# Nanobody recognition of an EthD domain-containing protein

The target is an EthD domain-containing protein from Dyadobacter.

Target sequence: MFKITVIYPRTAEDDFNIGYYIDSHTPMIKELLGPYGLVKVDVEVGIAGAAPGSEPPYELICGIYFNDLVSLQTGMDAQGPTLIADVPNFTSVIPTMQISRVE

Starting nanobody, numbered sequentially along the chain: AVQLQASGGGFVQPGGSLRLSCAASGFIFSSHGMGWFRQAPGKEREFVSAITLRGKYTYYADSVKGRFTISRDNSKNTVYLQMNSLRAEDTATYYCAASSNKGPGKEELYVYWGQGTQVTVSS

Backbone model:
């Protein structure tokens, strides 16, 4: 199983529209990547850091799962630009992305 | 000590308006999302409205959309709830709360709570 992790850091200068992410962006991920073998999408909303009373370092972490790397690469080549173009509708923050094998 | 002091409640007739205020101290106000919750006697506490750290995004329960407006003034450490077109079912104790996340809705995500202010809508 392979995964793209998308991480939106928390900043002092920008809000994050979590409502738009859940109601519009997440369905868009599912619709656009579904034909390319998408397995699931996980959305994690930051609530705290590890230390007691600490703020979360990340606003939101999204996991996008595929059964194989070729499907992941094909889907992201085809639909990645469209998904990236939607980011300004919920944040001005540039996300960090990583492709991982899920063991 | 953390304090969230809600005020501005009272008695009002149906169709009337009230403005609630919640003054915050003891934490970094501009680092927290703010929310309003309400509880009527014999009911569970329910979400009313939320606002993000800088006020760019607001969220509302369906029952209050179009009638209530949340706002904040970070220079005064205060969150507000403008309540228009009030109805009998809006009668409740209104609580302000603070959360490190920016999301609406789940009271488990709110770490600081005020003592509340009573709103009574009656003819």
């Amino acid at each position: 199983m392979f995964k793209i992790t998308v991480i939106y850091p928390r900043t002092a200068e920008d809000d994050f529209n979590i409502g738009y992410y859940i109601d519009s962006h997440t369905p868009m991920i599912k619709e656009l990547l579904g034909p390319y073998g998408l397995v699931k999408v996980d959305v994690e909303v930051g609530i705290a850091g590890a230390a007691p009373g600490s703020e979360p370092p990340y606003e939101l972490i999204c996991g996008i799962y595929f059964n194989d790397l070729v499907s992941l690469q094909t889907g992201m080549d085809a639909q990645g630009p469209t998904l990236i173009a939607d980011v300004p509708n919920f944040t001005s923050v540039i996300p960090t992305m990583q492709i991982s094998r899920v063991e | 000590a953390v304090q969230l002091q809600a005020s501005g409640g009272g008695f009002v007739q149906p169709g009337g308006s009230l403005r609630l205020s919640c003054a915050a101290s003891g934490f970094i106000f501009s680092s927290h999302g703010m929310g309003w919750f309400r509880q009527a006697p014999g009911k569970e506490r329910e979400f009313v409205s939320a606002i993000t750290l800088r006020g760019k995004y607001t969220y509302y329960a369906d029952s209050v959309k179009g009638r209530f407006t949340i706002s904040r003034d970070n220079s005064k450490n205060t969150v507000y709830l403008q309540m228009n077109s009030l109805r009998a079912e809006d009668t409740a104790t209104y609580y302000c709360a603070a959360s490190s996340n920016k999301g609406p809705g789940k009271e488990e995500l709110y770490v600081y709570w005020g003592q509340g202010t009573q709103v009574t809508v009656s003819s």

All structures and binding outcomes described here are computed predictions, not measurements.

## Round 1: R54S/Y57R

The double CDR2 mutation R54S/Y57R is predicted to weaken binding. In the starting nanobody, Arg54 lies against target Glu13 and Asp15, while Tyr57 covers target Asp15, Phe16 and Asn17. The variant cannot be placed reliably on the target. Lost packing is a plausible cause, but the mutations' effects cannot be separated. The starting design remains the running best.

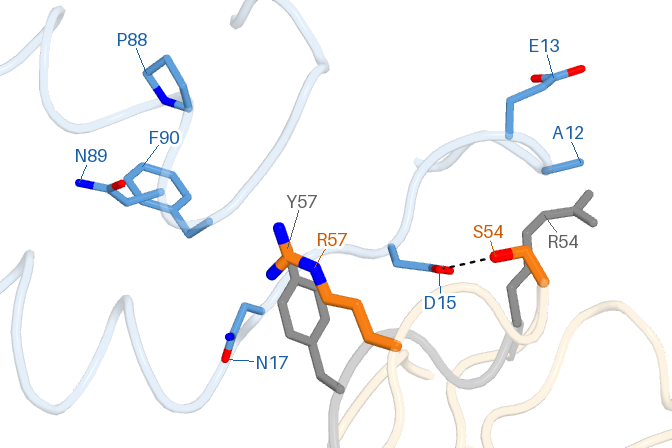
R54S/Y57R near target Glu13, Asp15 and Asn17, with old side chains gray, new ones orange and target residues blue. These views use one predicted model apiece and draw its polar contacts as dashes; the discussion ignores those that don't recur across predictions.

## Round 2: S100R

With S100R in CDR3, predicted affinity falls. Binder Ser100 hydrogen-bonds through its backbone to target Arg10. The variant's placement is uncertain, but a long, positive side chain could crowd this spot or repel Arg10.

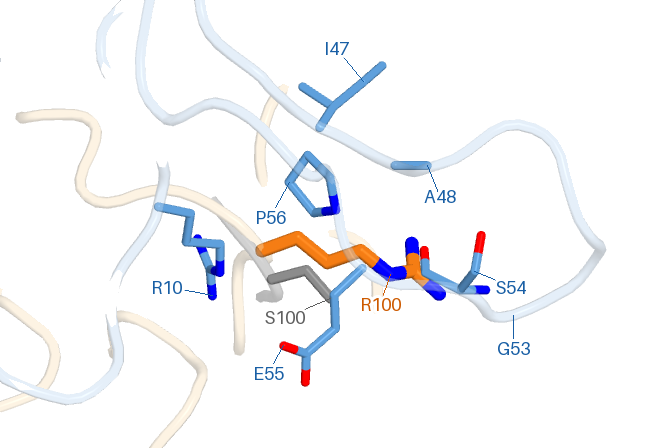
S100R with target Arg10, Ile47, Glu55 and Pro56.

## Round 3: L109S

L109S, also in CDR3, brings a predicted loss. Binder Leu109 rests against target Ile47, a hydrophobic pairing that small, polar serine probably cannot maintain. No dependable model of the new contacts emerges, and leucine stays.

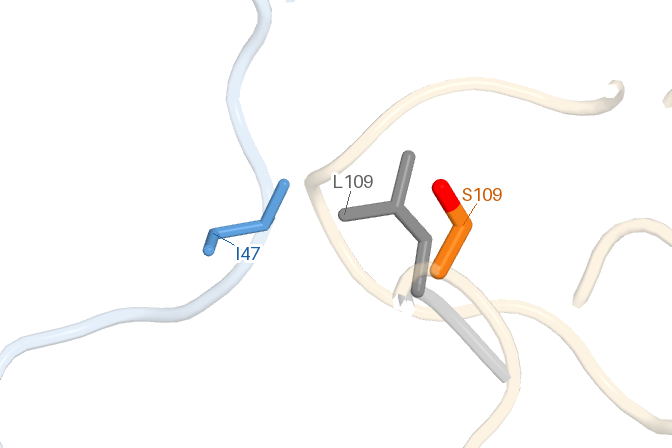
L109S overlaid on the earlier design's pose, beside target Ile47.

## Round 4: K102A

The CDR3 mutation K102A is predicted to strengthen binding. Binder Lys102 forms a salt bridge with target Glu59, hydrogen-bonds to the Asp14 backbone and lies along Asp15 and Phe16. Alanine gives these up and merely grazes target Ile18.

Meanwhile, binder Arg54 gains a salt bridge with Asp15, plus packing against Asp14 and a hydrogen bond to its backbone, while binder Leu53 loses its backbone hydrogen bond to Asp15. Burying the lysine may cost more than its contacts repay. K102A is carried forward.

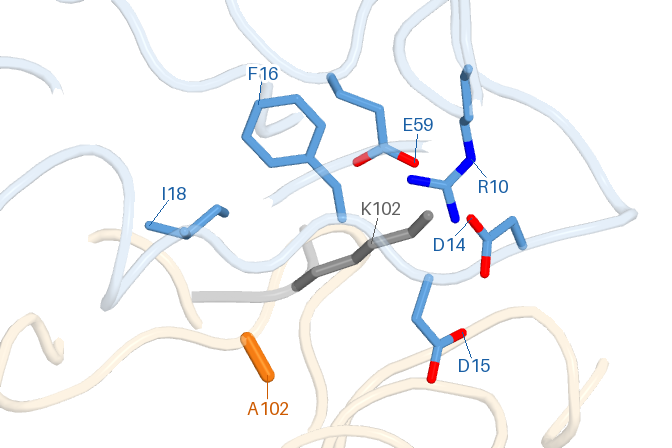
K102A among target Asp14, Asp15, Phe16, Ile18 and Glu59.

## Round 5: G55F

Predicted binding is weaker with G55F in CDR2. Glycine and phenylalanine both make only marginal contact with target Asp15, so the ring adds little, and binder Tyr59 loses a hydrogen bond to the backbone of target Gly19. Glycine, which is kept, may permit a loop shape that phenylalanine strains.

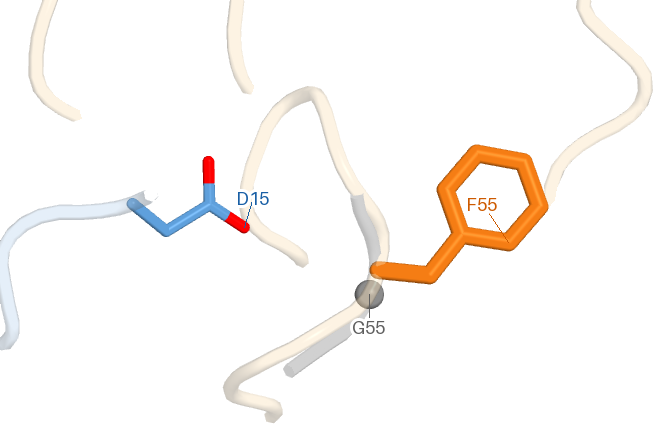
G55F beside target Asp15.

## Round 6: Y57S

Y57S is predicted to destabilize the complex severely. The ring of binder Tyr57 offers a broad surface to target Asp15, Phe16 and Asn17. Serine retains a hydroxyl but presumably cannot span this stretch, although the variant's own contacts are unresolved.

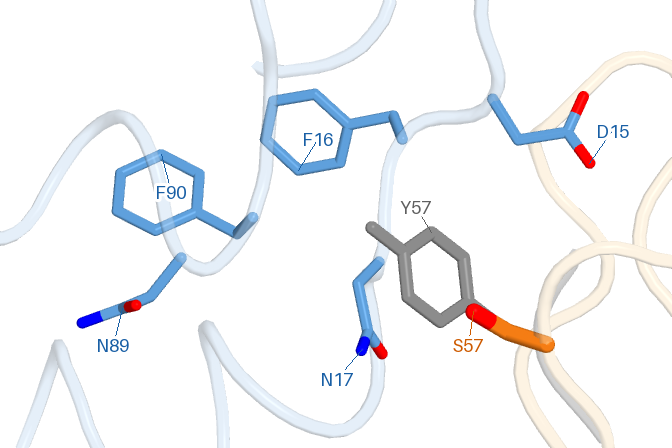
Y57S superimposed on the earlier design's pose, with target Asp15, Phe16 and Asn17.

## Round 7: S100D

Predicted affinity falls sharply with S100D. In the running best, Ser100 sits against target Pro56 and keeps its backbone hydrogen bond to Arg10. Aspartate might seem a natural partner for that arginine, yet the variant finds no convincing position. Since both charges fare worse here, the site probably suits a small, neutral residue.

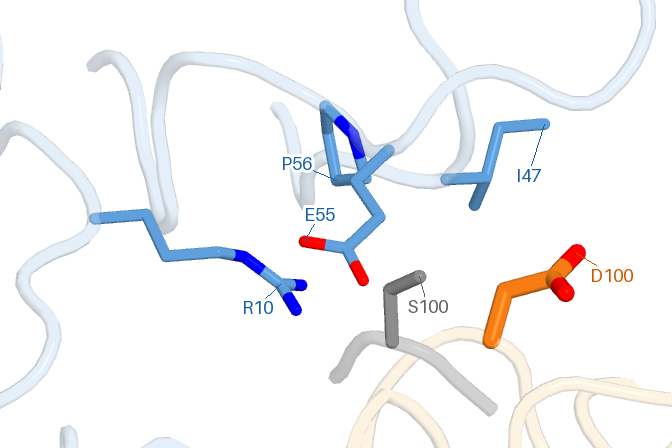
S100D with target Arg10, Glu55 and Pro56.

## Round 8: Y57N

Y57N produces a large predicted loss. Asparagine can form hydrogen bonds but lacks the flat aromatic face that binder Tyr57 presents to target Asp15, Phe16 and Asn17. The bound arrangement is again uncertain. Together with Y57S, this suggests that polarity cannot replace the ring's packing.

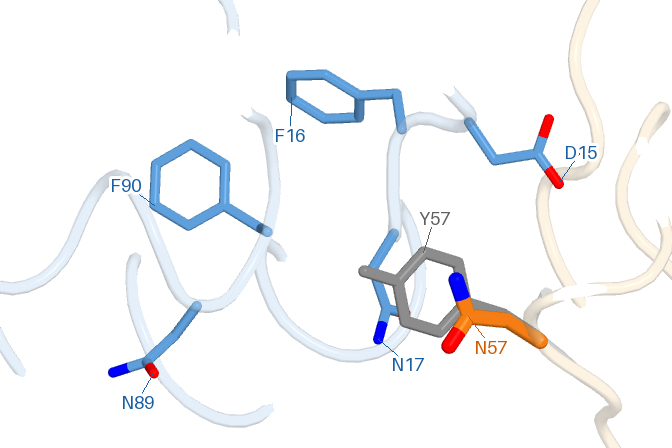
Y57N laid over the earlier design's pose, near target Asp15, Phe16 and Asn17.

## Round 9: L53Q

L53Q in CDR2 is predicted to stabilize the complex. Binder Leu53 only brushes target Arg10 and Asp15, and glutamine does likewise while just reaching Glu59. Binder Arg54 shifts its hydrogen bond from the backbone of target Asp14 to that of Glu13 and loses its salt bridge with Asp15.

These contacts do not clearly explain the gain, though an amide may suit the charged surroundings better than a hydrocarbon. The running best now carries L53Q/K102A.

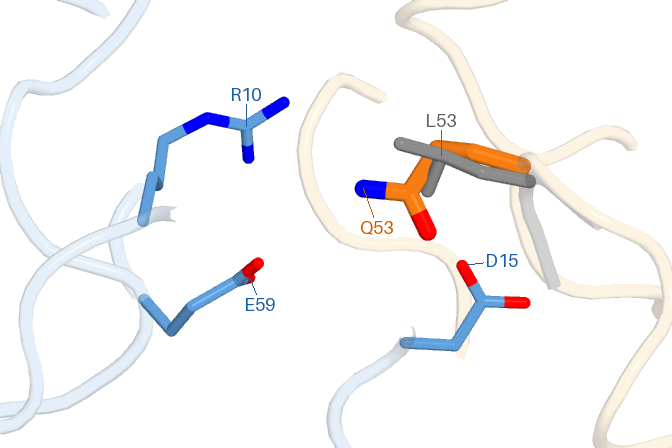
L53Q near target Arg10, Asp15 and Glu59.

## Round 10: N101Y

With N101Y in CDR3, predicted binding is much weaker. Binder Asn101 hydrogen-bonds to target Arg10 and to the backbones of Gly46 and Glu59, and nestles against Ile18, Val45 and Glu59. Bulky tyrosine probably cannot reproduce this polar network, but the modelled complex is too uncertain to tell. The running best is unchanged.

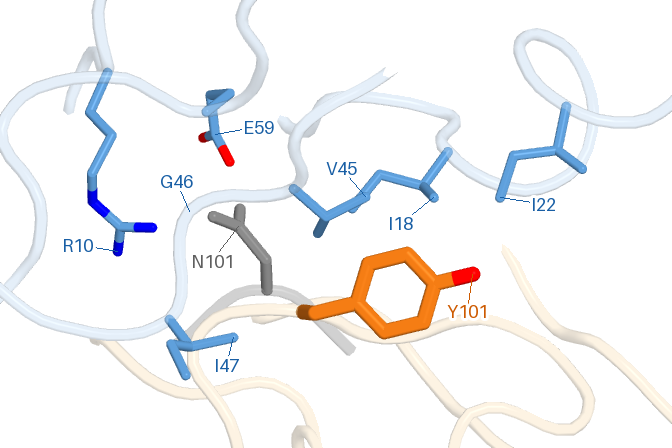
N101Y overlaid on the earlier design's pose, with target Arg10, Ile18, Val45, Gly46 and Glu59.

## Round 11: L109H

L109H is predicted to weaken binding greatly. Binder Leu109 now leans on target Val45, whereas the histidine variant has no reliable placement. As with serine, a more polar side chain seems a poor match for this hydrophobic patch.

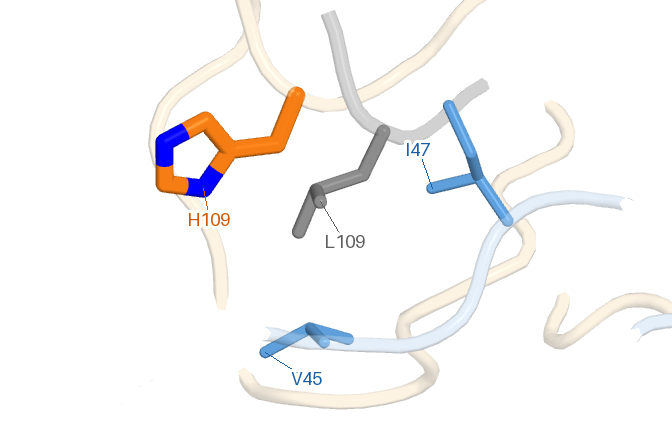
L109H beside target Val45 and Ile47.

## Round 12: I28K/N101Y

Predicted affinity rises with I28K/N101Y. Binder Tyr101 keeps contact with target Ile18 and Val45 but lacks the asparagine's hydrogen bonds, and binder Leu109 loses its packing against Val45. In CDR1, Lys28 only skims target Glu55, as isoleucine does.

Because N101Y alone is a large predicted loss, I28K makes the difference in this pairing, although it is never tested by itself. The contacts do not explain the reversal; longer-range attraction between lysine and the acidic target is one possibility. Both mutations join the running best.

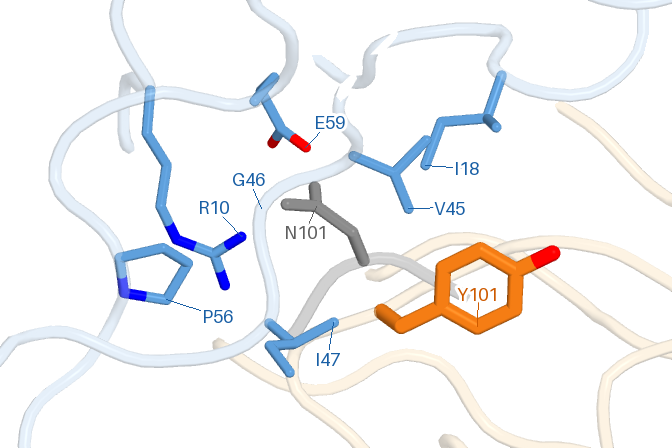
N101Y among target Arg10, Ile18, Val45 and Glu59.

## Round 13: Y101W

Y101W gives a predicted loss. Tryptophan preserves the binder's contacts with target Ile18 and Val45 and extends to Ile47. The added contact brings no net benefit, perhaps because the larger ring fits less comfortably or lacks tyrosine's hydroxyl.

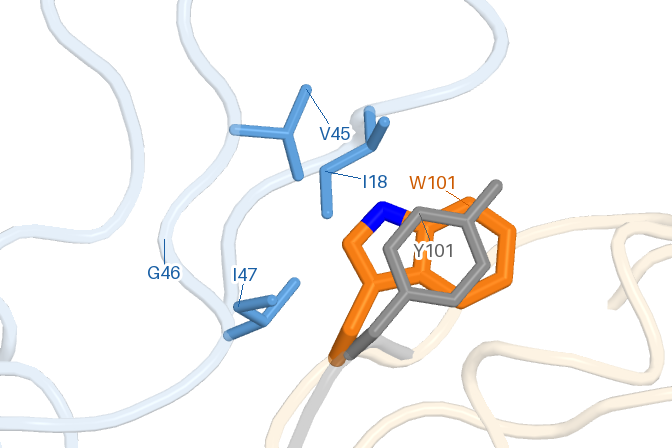
Y101W with target Ile18, Val45 and Ile47.

## Round 14: K56Q

Predicted binding is essentially unchanged by K56Q in CDR2. Glutamine replaces lysine's salt bridge to target Asp14 with a hydrogen bond and packing, keeps the Asp15 contacts and adds a hydrogen bond to that residue's backbone. Elsewhere, binder Ser100 loses its backbone bond to target Arg10. The changes appear to cancel, and Lys56 stays.

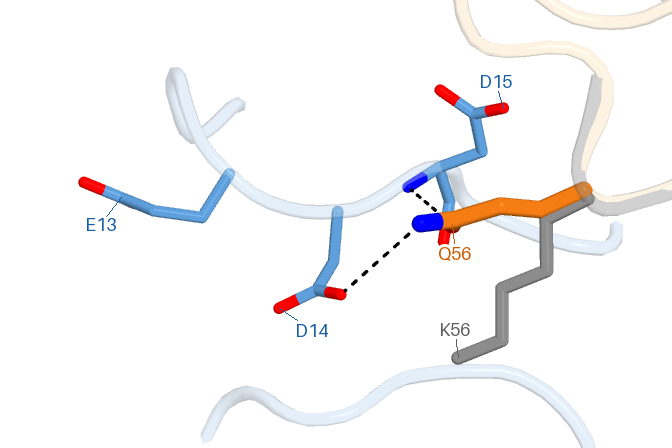
K56Q beside target Glu13, Asp14 and Asp15.

## Round 15: Y101F

Y101F is predicted to destabilize the complex. Both rings meet target Ile18 and Val45, so the contacts leave the loss unexplained. Phenylalanine and tryptophan each lack the hydroxyl of binder Tyr101, which hints at a role for that group, possibly in solvation.

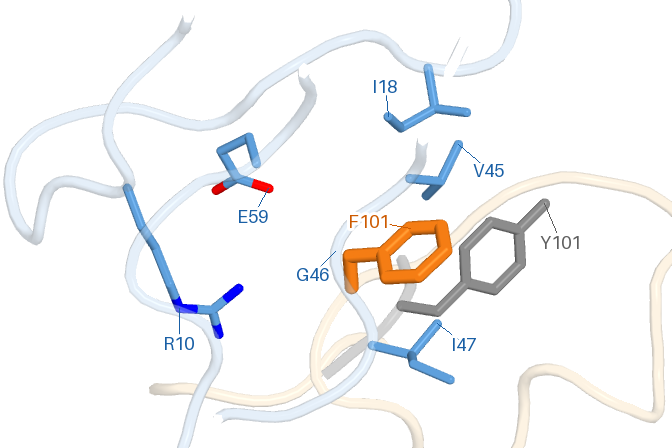
Y101F near target Arg10, Ile18, Val45 and Glu59.

## Round 16: S31I

Predicted affinity falls with S31I in CDR1. The binder's backbone hydrogen bond to target Arg10 survives, but serine's hydrogen bond to target Glu55 gives way to simple packing. A hydroxyl is probably the better neighbor for that carboxylate, and Ser31 is retained.

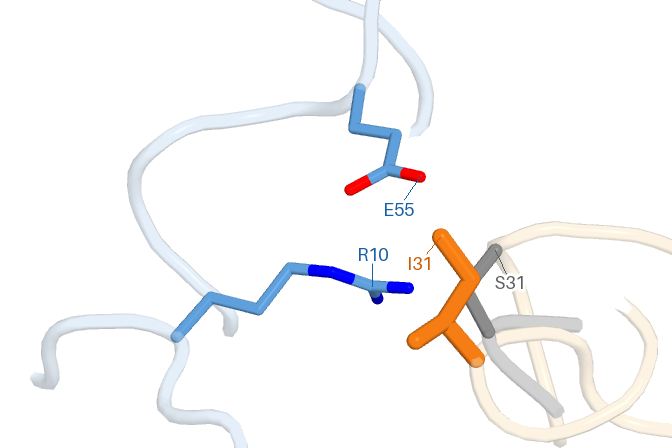
S31I with target Arg10 and Glu55.

## What the predictions favor

The best design overall is I28K/L53Q/N101Y/K102A, from round 12. Its predicted binding is far stronger than the starting nanobody's, and its interface is modelled with confidence.

Final sequence: AVQLQASGGGFVQPGGSLRLSCAASGFKFSSHGMGWFRQAPGKEREFVSAITQRGKYTYYADSVKGRFTISRDNSKNTVYLQMNSLRAEDTATYYCAASSYAGPGKEELYVYWGQGTQVTVSS

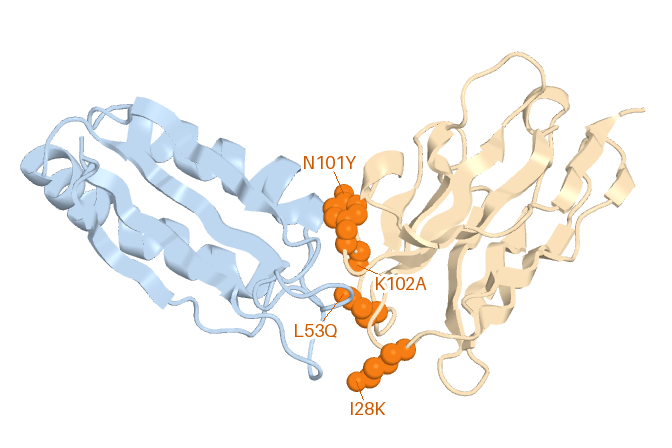
The final complex, with the target pale blue, the binder pale orange and side chains that differ from the start as orange spheres.

The predictions favor a CDR2 that grips the target loop around Asp15, using hydrogen bonds from binder Thr52 and the backbones of Arg54, Gly55 and Lys56. Binder position 55 favors glycine over phenylalanine, 56 accepts lysine or glutamine beside target Asp14, and 57 favors tyrosine's broad ring. Binder Tyr59 adds hydrogen bonds to target Asn17 and the adjoining backbone.

Near target Arg10, small, neutral serines are preferred at binder positions 31 and 100. The target's hydrophobic Ile18, Val45 and Ile47 are best met by binder Leu109 and Tyr101, the latter favored only when accompanied by Lys28. Glutamine is preferred to leucine at binder position 53, and alanine to lysine at 102.

The predictions disfavor small polar residues at binder position 57, charge at 100, polar replacements at 109, isoleucine at 31, and phenylalanine or tryptophan in place of Tyr101. Extra contacts alone do not ensure stronger predicted binding.